The target is an mRNA interferase from Bacteroidota: MKYKQYDIWLADLNPTVGTEPGKTRPVVIIQTDLLNDTHLSTIVCPMTTNVKPEVEILRVHLKKSQLPKLSDILVDQLRAIDNKRFLKKMGRFTREQIIQLKENLKVILDL

The starting antibody Fv has heavy (HC) and light (LC) variable domains, each numbered sequentially: VH: QVQLVQSGGGLVKPGGSLRLSCAASGFDFDWAIMSWIRQAPGKGLEWVSDIPGTGRTKEYADFVKGRLTISRDNVKNSMYLHMNSLRVEDTAVYYCARLHTSFDVWGQGTLVTVSA VL: EIVMTQSPGTLSLSPGETATLSCRASQMISSYRFAWYQQRRGQAPRLLIYGASNRATDTPDRFRGSGSGTDFILTISRLEPEDFAVYYCQYSSTTFSTFGQGTKLEIK

Every structure and binding outcome here is a computed prediction, and none comes from measurement.

The first mutant alters CDR-H1 and CDR-H2, with tyrosine in place of HC Trp31 and HC Thr54, and valine in place of HC Gly53 and HC Thr57. Together these are predicted to make a far looser binder than the reference, the best design so far, which is initially the starting Fv. In the reference, HC Trp31 lies against target Pro26, Leu67, Pro68, Lys69 and Met90, and the two threonines hydrogen-bond to the target backbone at Met90 and Lys89. The mutant cannot be placed reliably, so no single substitution can be blamed.

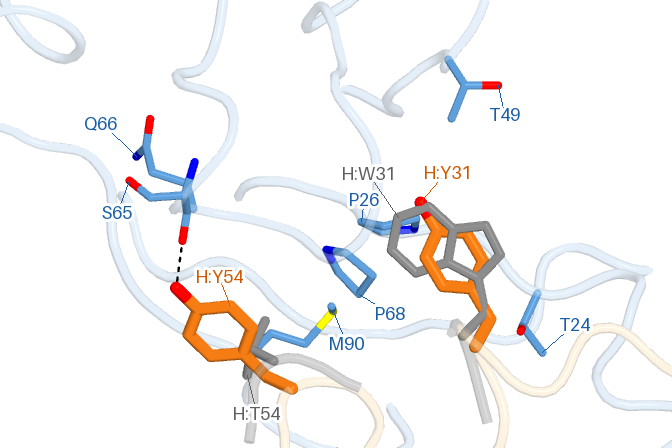
Tyrosine in place of HC Trp31 and HC Thr54 near target Pro26, Pro68 and Met90, with old side chains gray, new ones orange and target residues blue. The close-ups each come from a single predicted structure, whose polar contacts are dashed; only those that persist from model to model count as bonds in the text.

The next mutant has tyrosine in place of HC Thr57 and HC Glu59, leucine in place of HC His100 and isoleucine in place of LC Arg33. The predicted result is poorer binding. The tyrosines gain packing along target residues 88 to 91, and one bonds to the Lys89 backbone. However, hydrogen bonds to the target backbone disappear from HC Thr54 and positions HC 57, HC 100 and LC 33, suggesting that the added nonpolar contact does not repay the polar losses.

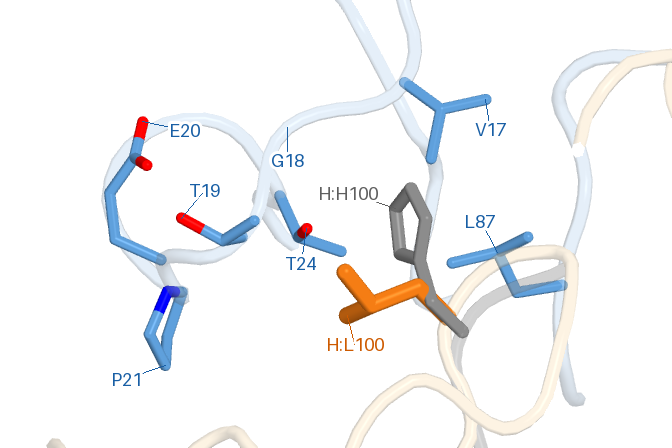
Leucine in place of HC His100, beside target Gly18, Thr19 and Pro21.

For binding to the target, aspartate in place of LC Ser30 is predicted to be inconsequential. This CDR-L1 serine has no stable contact, whereas the aspartate rests against target Lys84. The charges are complementary, but no salt bridge appears, and the reference is kept.

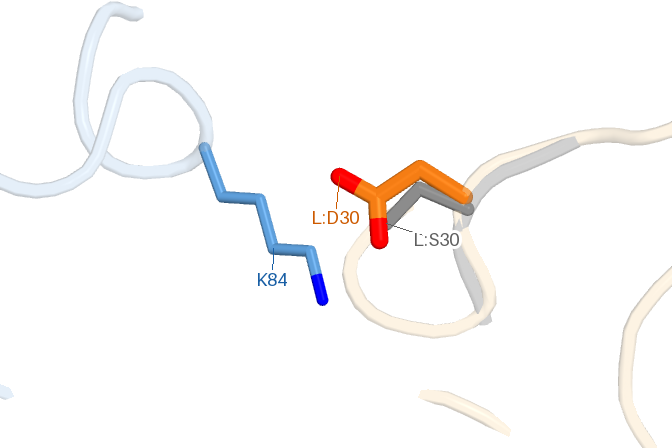
Aspartate in place of LC Ser30, with target Lys84.

Given serine in place of HC Asp28, predicted binding drops. The CDR-H1 aspartate forms a salt bridge with target Lys69, which the short, neutral serine only grazes. Losing the charge pair is the likely cost.

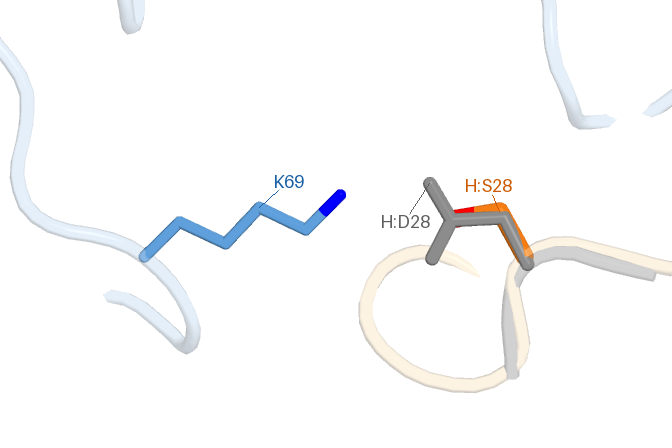
Serine in place of HC Asp28, with target Lys69.

Glycine in place of HC Leu99 is expected to make a much looser binder. Neither residue holds a steady contact with the target, yet HC Ile33 loses target Leu87 and HC His100 loses target Asp12. The leucine may support CDR-H3 and its neighbours from within, a role that flexible glycine would fill poorly.

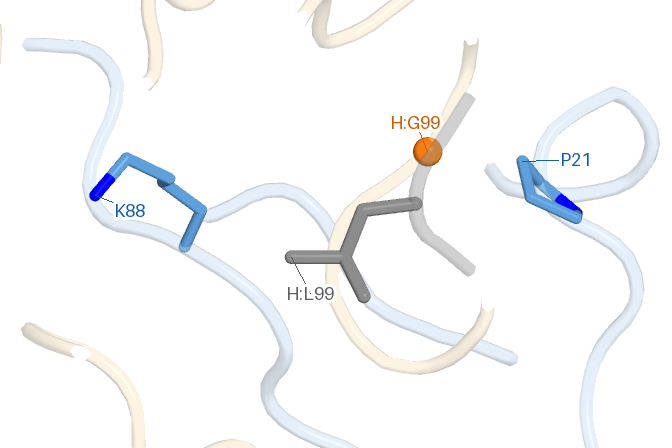
Glycine in place of HC Leu99, with target Pro21 and Lys88.

Another mutant combines threonine in place of HC Asp28, leucine in place of HC Arg98 and LC Tyr50, and tryptophan in place of HC Leu99. The computed outcome is far poorer binding. It removes the charge that pairs with target Lys69, changes residues lying on target Gly18, Thr19 and Pro21, and adds bulk to CDR-H3. No dependable model of the complex emerges to separate these effects.

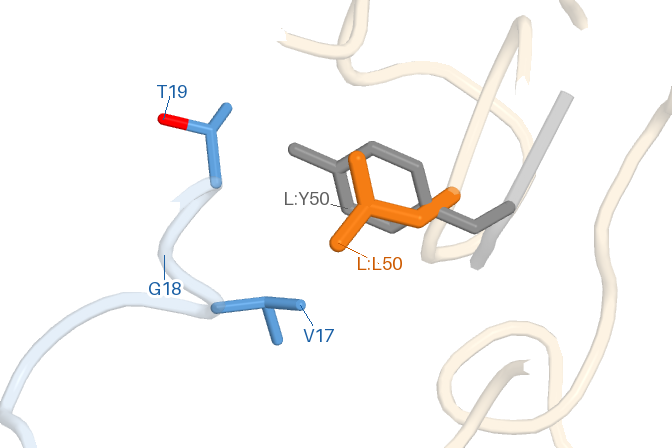
Leucine in place of LC Tyr50, near target Val17, Gly18 and Thr19.

Histidine in place of LC Tyr50 is predicted to matter little for binding. The framework tyrosine covers target Gly18 and Thr19, while the smaller ring only brushes them, so this packing appears to contribute little. The reference stands.

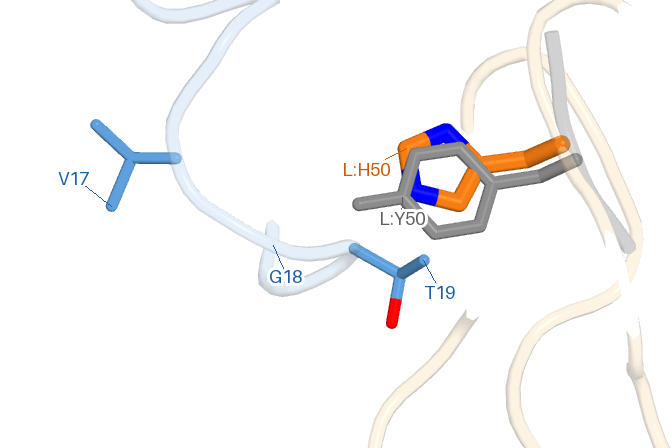
Histidine in place of LC Tyr50, with target Val17, Gly18 and Thr19.

With alanine in place of HC Gly53, modelled binding falls. The glycine lightly touches target Pro68 and Met90, and the alanine packs against Pro68. That gain does not explain the outcome; possibly CDR-H2 needs a backbone conformation that glycine adopts more easily.

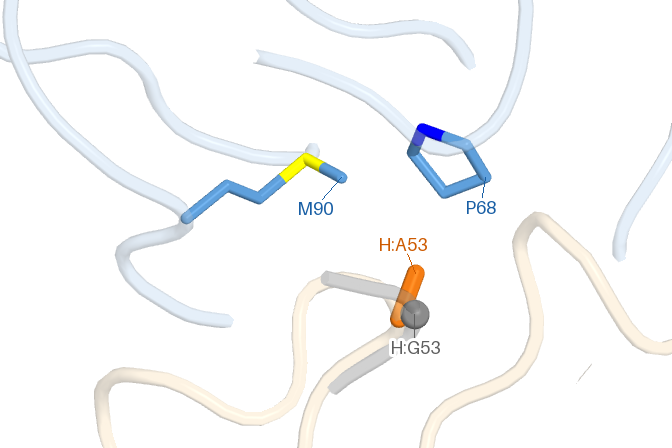
Alanine in place of HC Gly53, with target Pro68 and Met90.

Valine in place of LC Arg33 is predicted to loosen binding. The CDR-L1 arginine hydrogen-bonds to the backbone of target Phe86, while the short, nonpolar valine makes no lasting contact. HC Ile33 and HC His100 also lose target Leu87 and Asp12, respectively, so the arginine may help seat the wider interface.

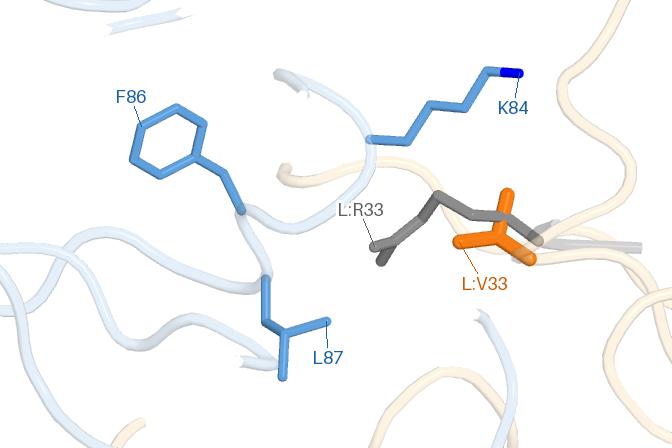
Valine in place of LC Arg33, near target Lys84, Phe86 and Leu87.

The following mutant carries lysine in place of HC Arg56, serine in place of HC Thr57 and LC Thr95, and glutamate in place of LC Arg33. The prediction is much poorer binding. Three of the replaced residues bond to the target backbone: HC Arg56 at Ser65 and Gln66, HC Thr57 at Lys89 and LC Arg33 at Phe86. The charge reversal at LC 33 is a plausible cause, but it is not isolated, and the mutant's placement is too uncertain to interpret.

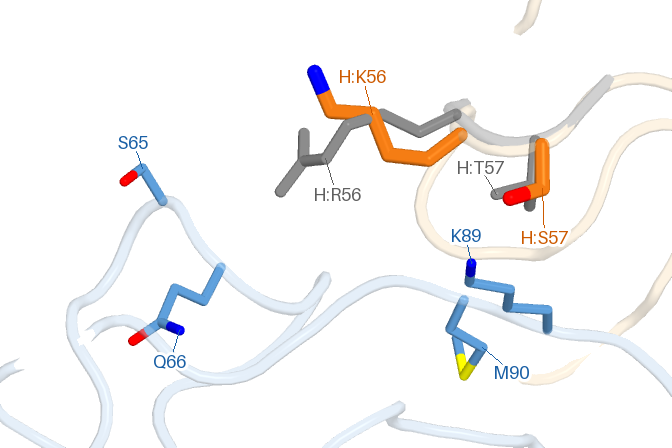
Lysine in place of HC Arg56 and serine in place of HC Thr57, laid onto the reference pose near target Ser65, Gln66, Lys89 and Met90.

For binding, tyrosine in place of HC Arg56 is predicted to be beneficial. The arginine's bonds to the backbone of target Ser65 and Gln66 give way to packing along target Lys89, Met90 and Gly91. A flat ring plausibly suits this strand, where glycine leaves the backbone accessible, and it removes a positive charge near a lysine-rich surface. This mutant becomes the reference.

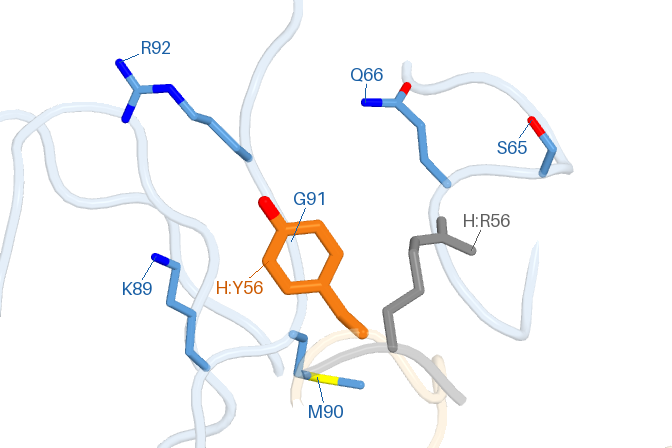
Tyrosine in place of HC Arg56, with target Ser65, Gln66, Lys89, Met90 and Gly91.

Given glutamine in place of HC Thr57, expected binding rises. The hydrogen bond to the backbone of target Lys89 persists, and the longer residue also lies against Lys88 and Lys89. That extra contact may account for the gain, and the substitution is carried forward.

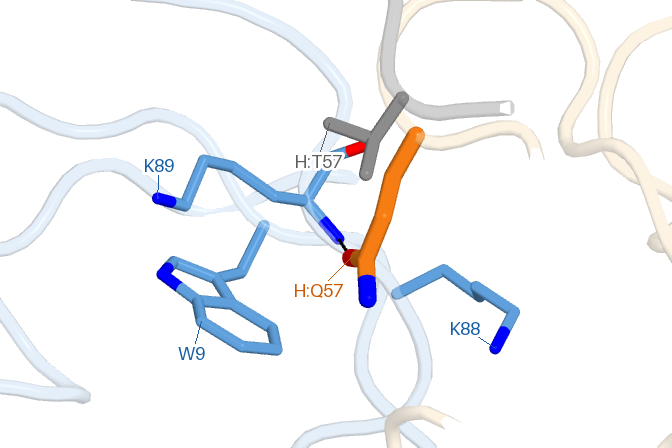
Glutamine in place of HC Thr57, with target Trp9, Lys88 and Lys89.

Asparagine in place of HC Thr54, valine in place of HC Gln57, phenylalanine in place of HC Arg98 and aspartate in place of LC Ser30 together are predicted to make a tighter binder. HC Asn54 keeps the threonine's packing and its bond to the backbone of target Met90, and adds another at Gln66. HC Phe98 meets target Pro21, which the arginine no longer holds in the reference, and HC Val2 and HC Phe27 join it in a nonpolar cluster. HC Val57 gives up the glutamine's hydrogen bond and packing, while LC Asp30 only skims target Lys84. The gain cannot be assigned to one substitution, and all four enter the reference.

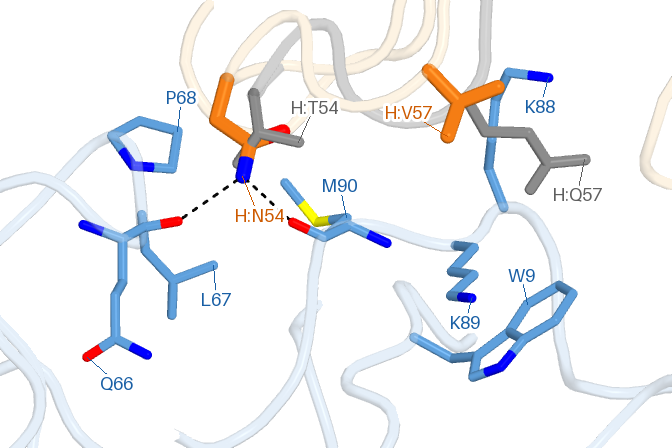
Asparagine in place of HC Thr54 and valine in place of HC Gln57, near target Gln66, Pro68, Lys89 and Met90.

For tyrosine in place of LC Arg33, the computed result is far poorer binding. Both residues bond to the backbone of target Lys84 and Phe86, and the tyrosine adds packing on Lys84, although HC Trp31 loses a backbone bond to target Thr24. The local contacts do not explain so large a drop. Since valine also fares worse, arginine's particular reach or charge may matter.

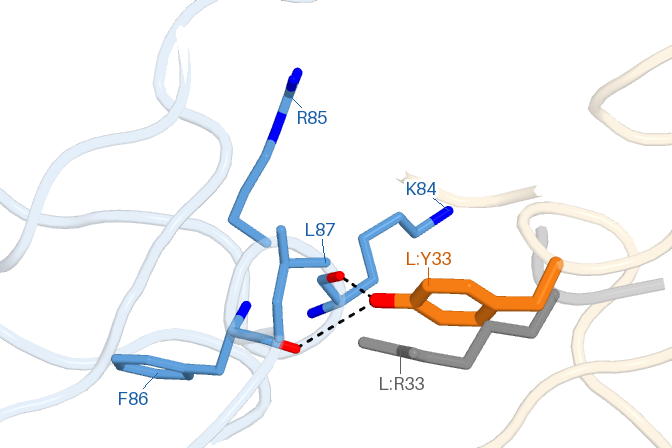
Tyrosine in place of LC Arg33, with target Lys84, Arg85, Phe86 and Leu87.

Lysine in place of LC Thr57 is expected to be of no consequence for binding. The CDR-L2 threonine only grazes target Thr19, and the lysine finds no steady partner, as befits a peripheral position. The reference is unchanged.

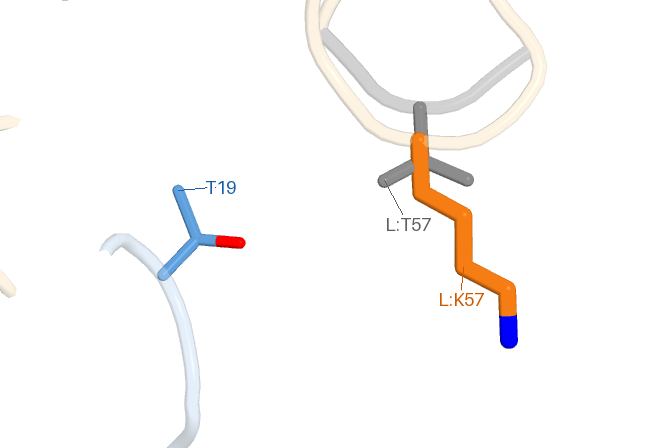
Lysine in place of LC Thr57, with target Thr19.

With aspartate in place of HC Asn54, predicted binding drops sharply. The aspartate still touches target Pro68 and Met90 but loses Leu67 and the backbone bonds at Gln66 and Met90. Unlike asparagine or threonine, its side chain cannot donate a hydrogen bond, and a charge lodged among nonpolar residues is probably costly.

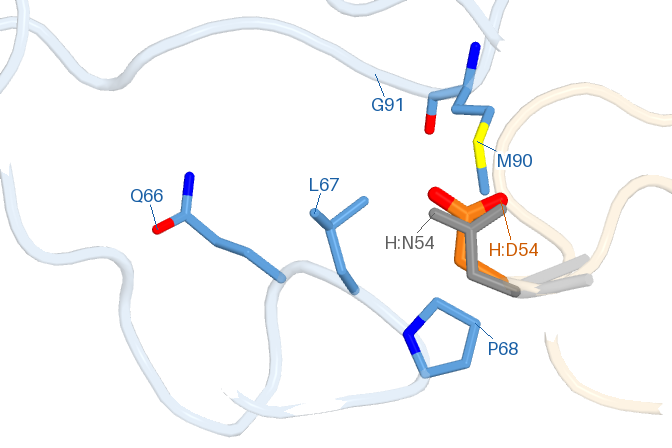
Aspartate in place of HC Asn54, with target Gln66, Leu67, Pro68 and Met90.

Aspartate in place of HC Glu59 leaves the modelled binder neither tighter nor looser. The CDR-H2 glutamate scarcely meets target Lys88, whereas the aspartate forms a salt bridge with it. The cost of shedding water may offset the attraction, and the substitution is not retained.

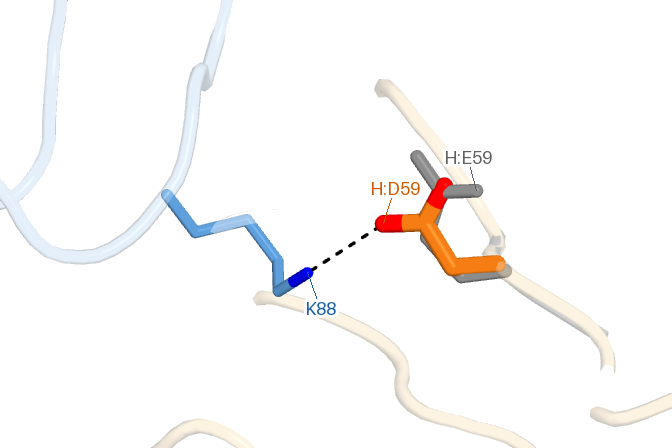
Aspartate in place of HC Glu59, with target Lys88.

For leucine in place of LC Tyr50, now on its own, the prediction is essentially unaffected binding. Both side chains rest on target Gly18, so an aromatic ring seems unnecessary here. The tyrosine stays.

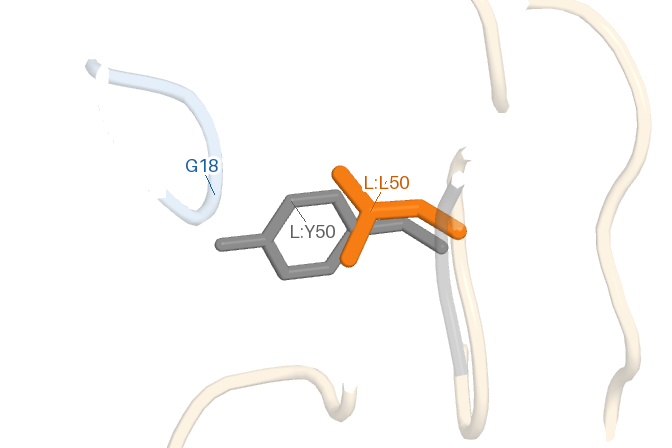
Leucine in place of LC Tyr50, with target Gly18.

The best design therefore differs from the start by HC Asn54, HC Tyr56, HC Val57, HC Phe98 and LC Asp30. It is predicted to bind far better, with a confidently modelled interface, and its sequence is: VH: QVQLVQSGGGLVKPGGSLRLSCAASGFDFDWAIMSWIRQAPGKGLEWVSDIPGNGYVKEYADFVKGRLTISRDNVKNSMYLHMNSLRVEDTAVYYCAFLHTSFDVWGQGTLVTVSA VL: EIVMTQSPGTLSLSPGETATLSCRASQMIDSYRFAWYQQRRGQAPRLLIYGASNRATDTPDRFRGSGSGTDFILTISRLEPEDFAVYYCQYSSTTFSTFGQGTKLEIK

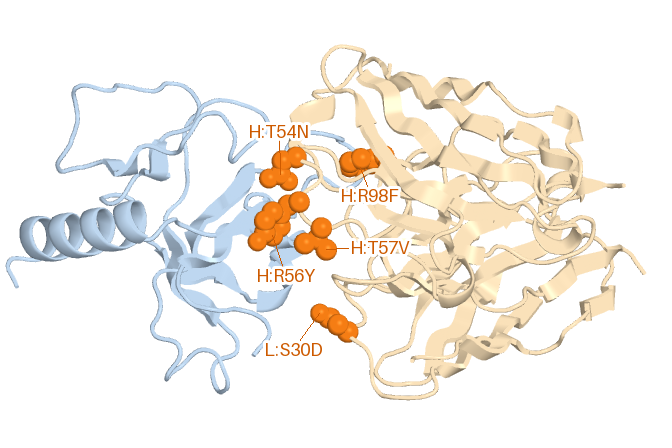
The final complex, with the target pale blue, the binder pale orange and side chains that differ from the start as orange spheres.

The predictions favor an interface built around CDR-H1 and CDR-H2, with an acid at HC 28 for target Lys69, a neutral hydrogen-bond donor at HC 54 for the backbone at Gln66 and Met90, and tyrosine at HC 56 along Lys89 to Gly91. HC Trp31 spans the patch around target Pro26 and Pro68, and HC Phe98 covers Pro21, though neither is tested alone. The models also favor keeping LC Arg33 against the target backbone at Lys84 and Phe86, together with HC Gly53 and HC Leu99, which probably shape their loops. HC 57 accommodates glutamine or, alongside other substitutions, valine, while HC 59, LC 30, LC 50 and LC 57 tolerate the single changes tried. The changes to avoid, on these predictions, are a negative charge at HC 54, added bulk at HC 53, glycine at HC 99, and loss of the HC 28 acid or the LC 33 arginine.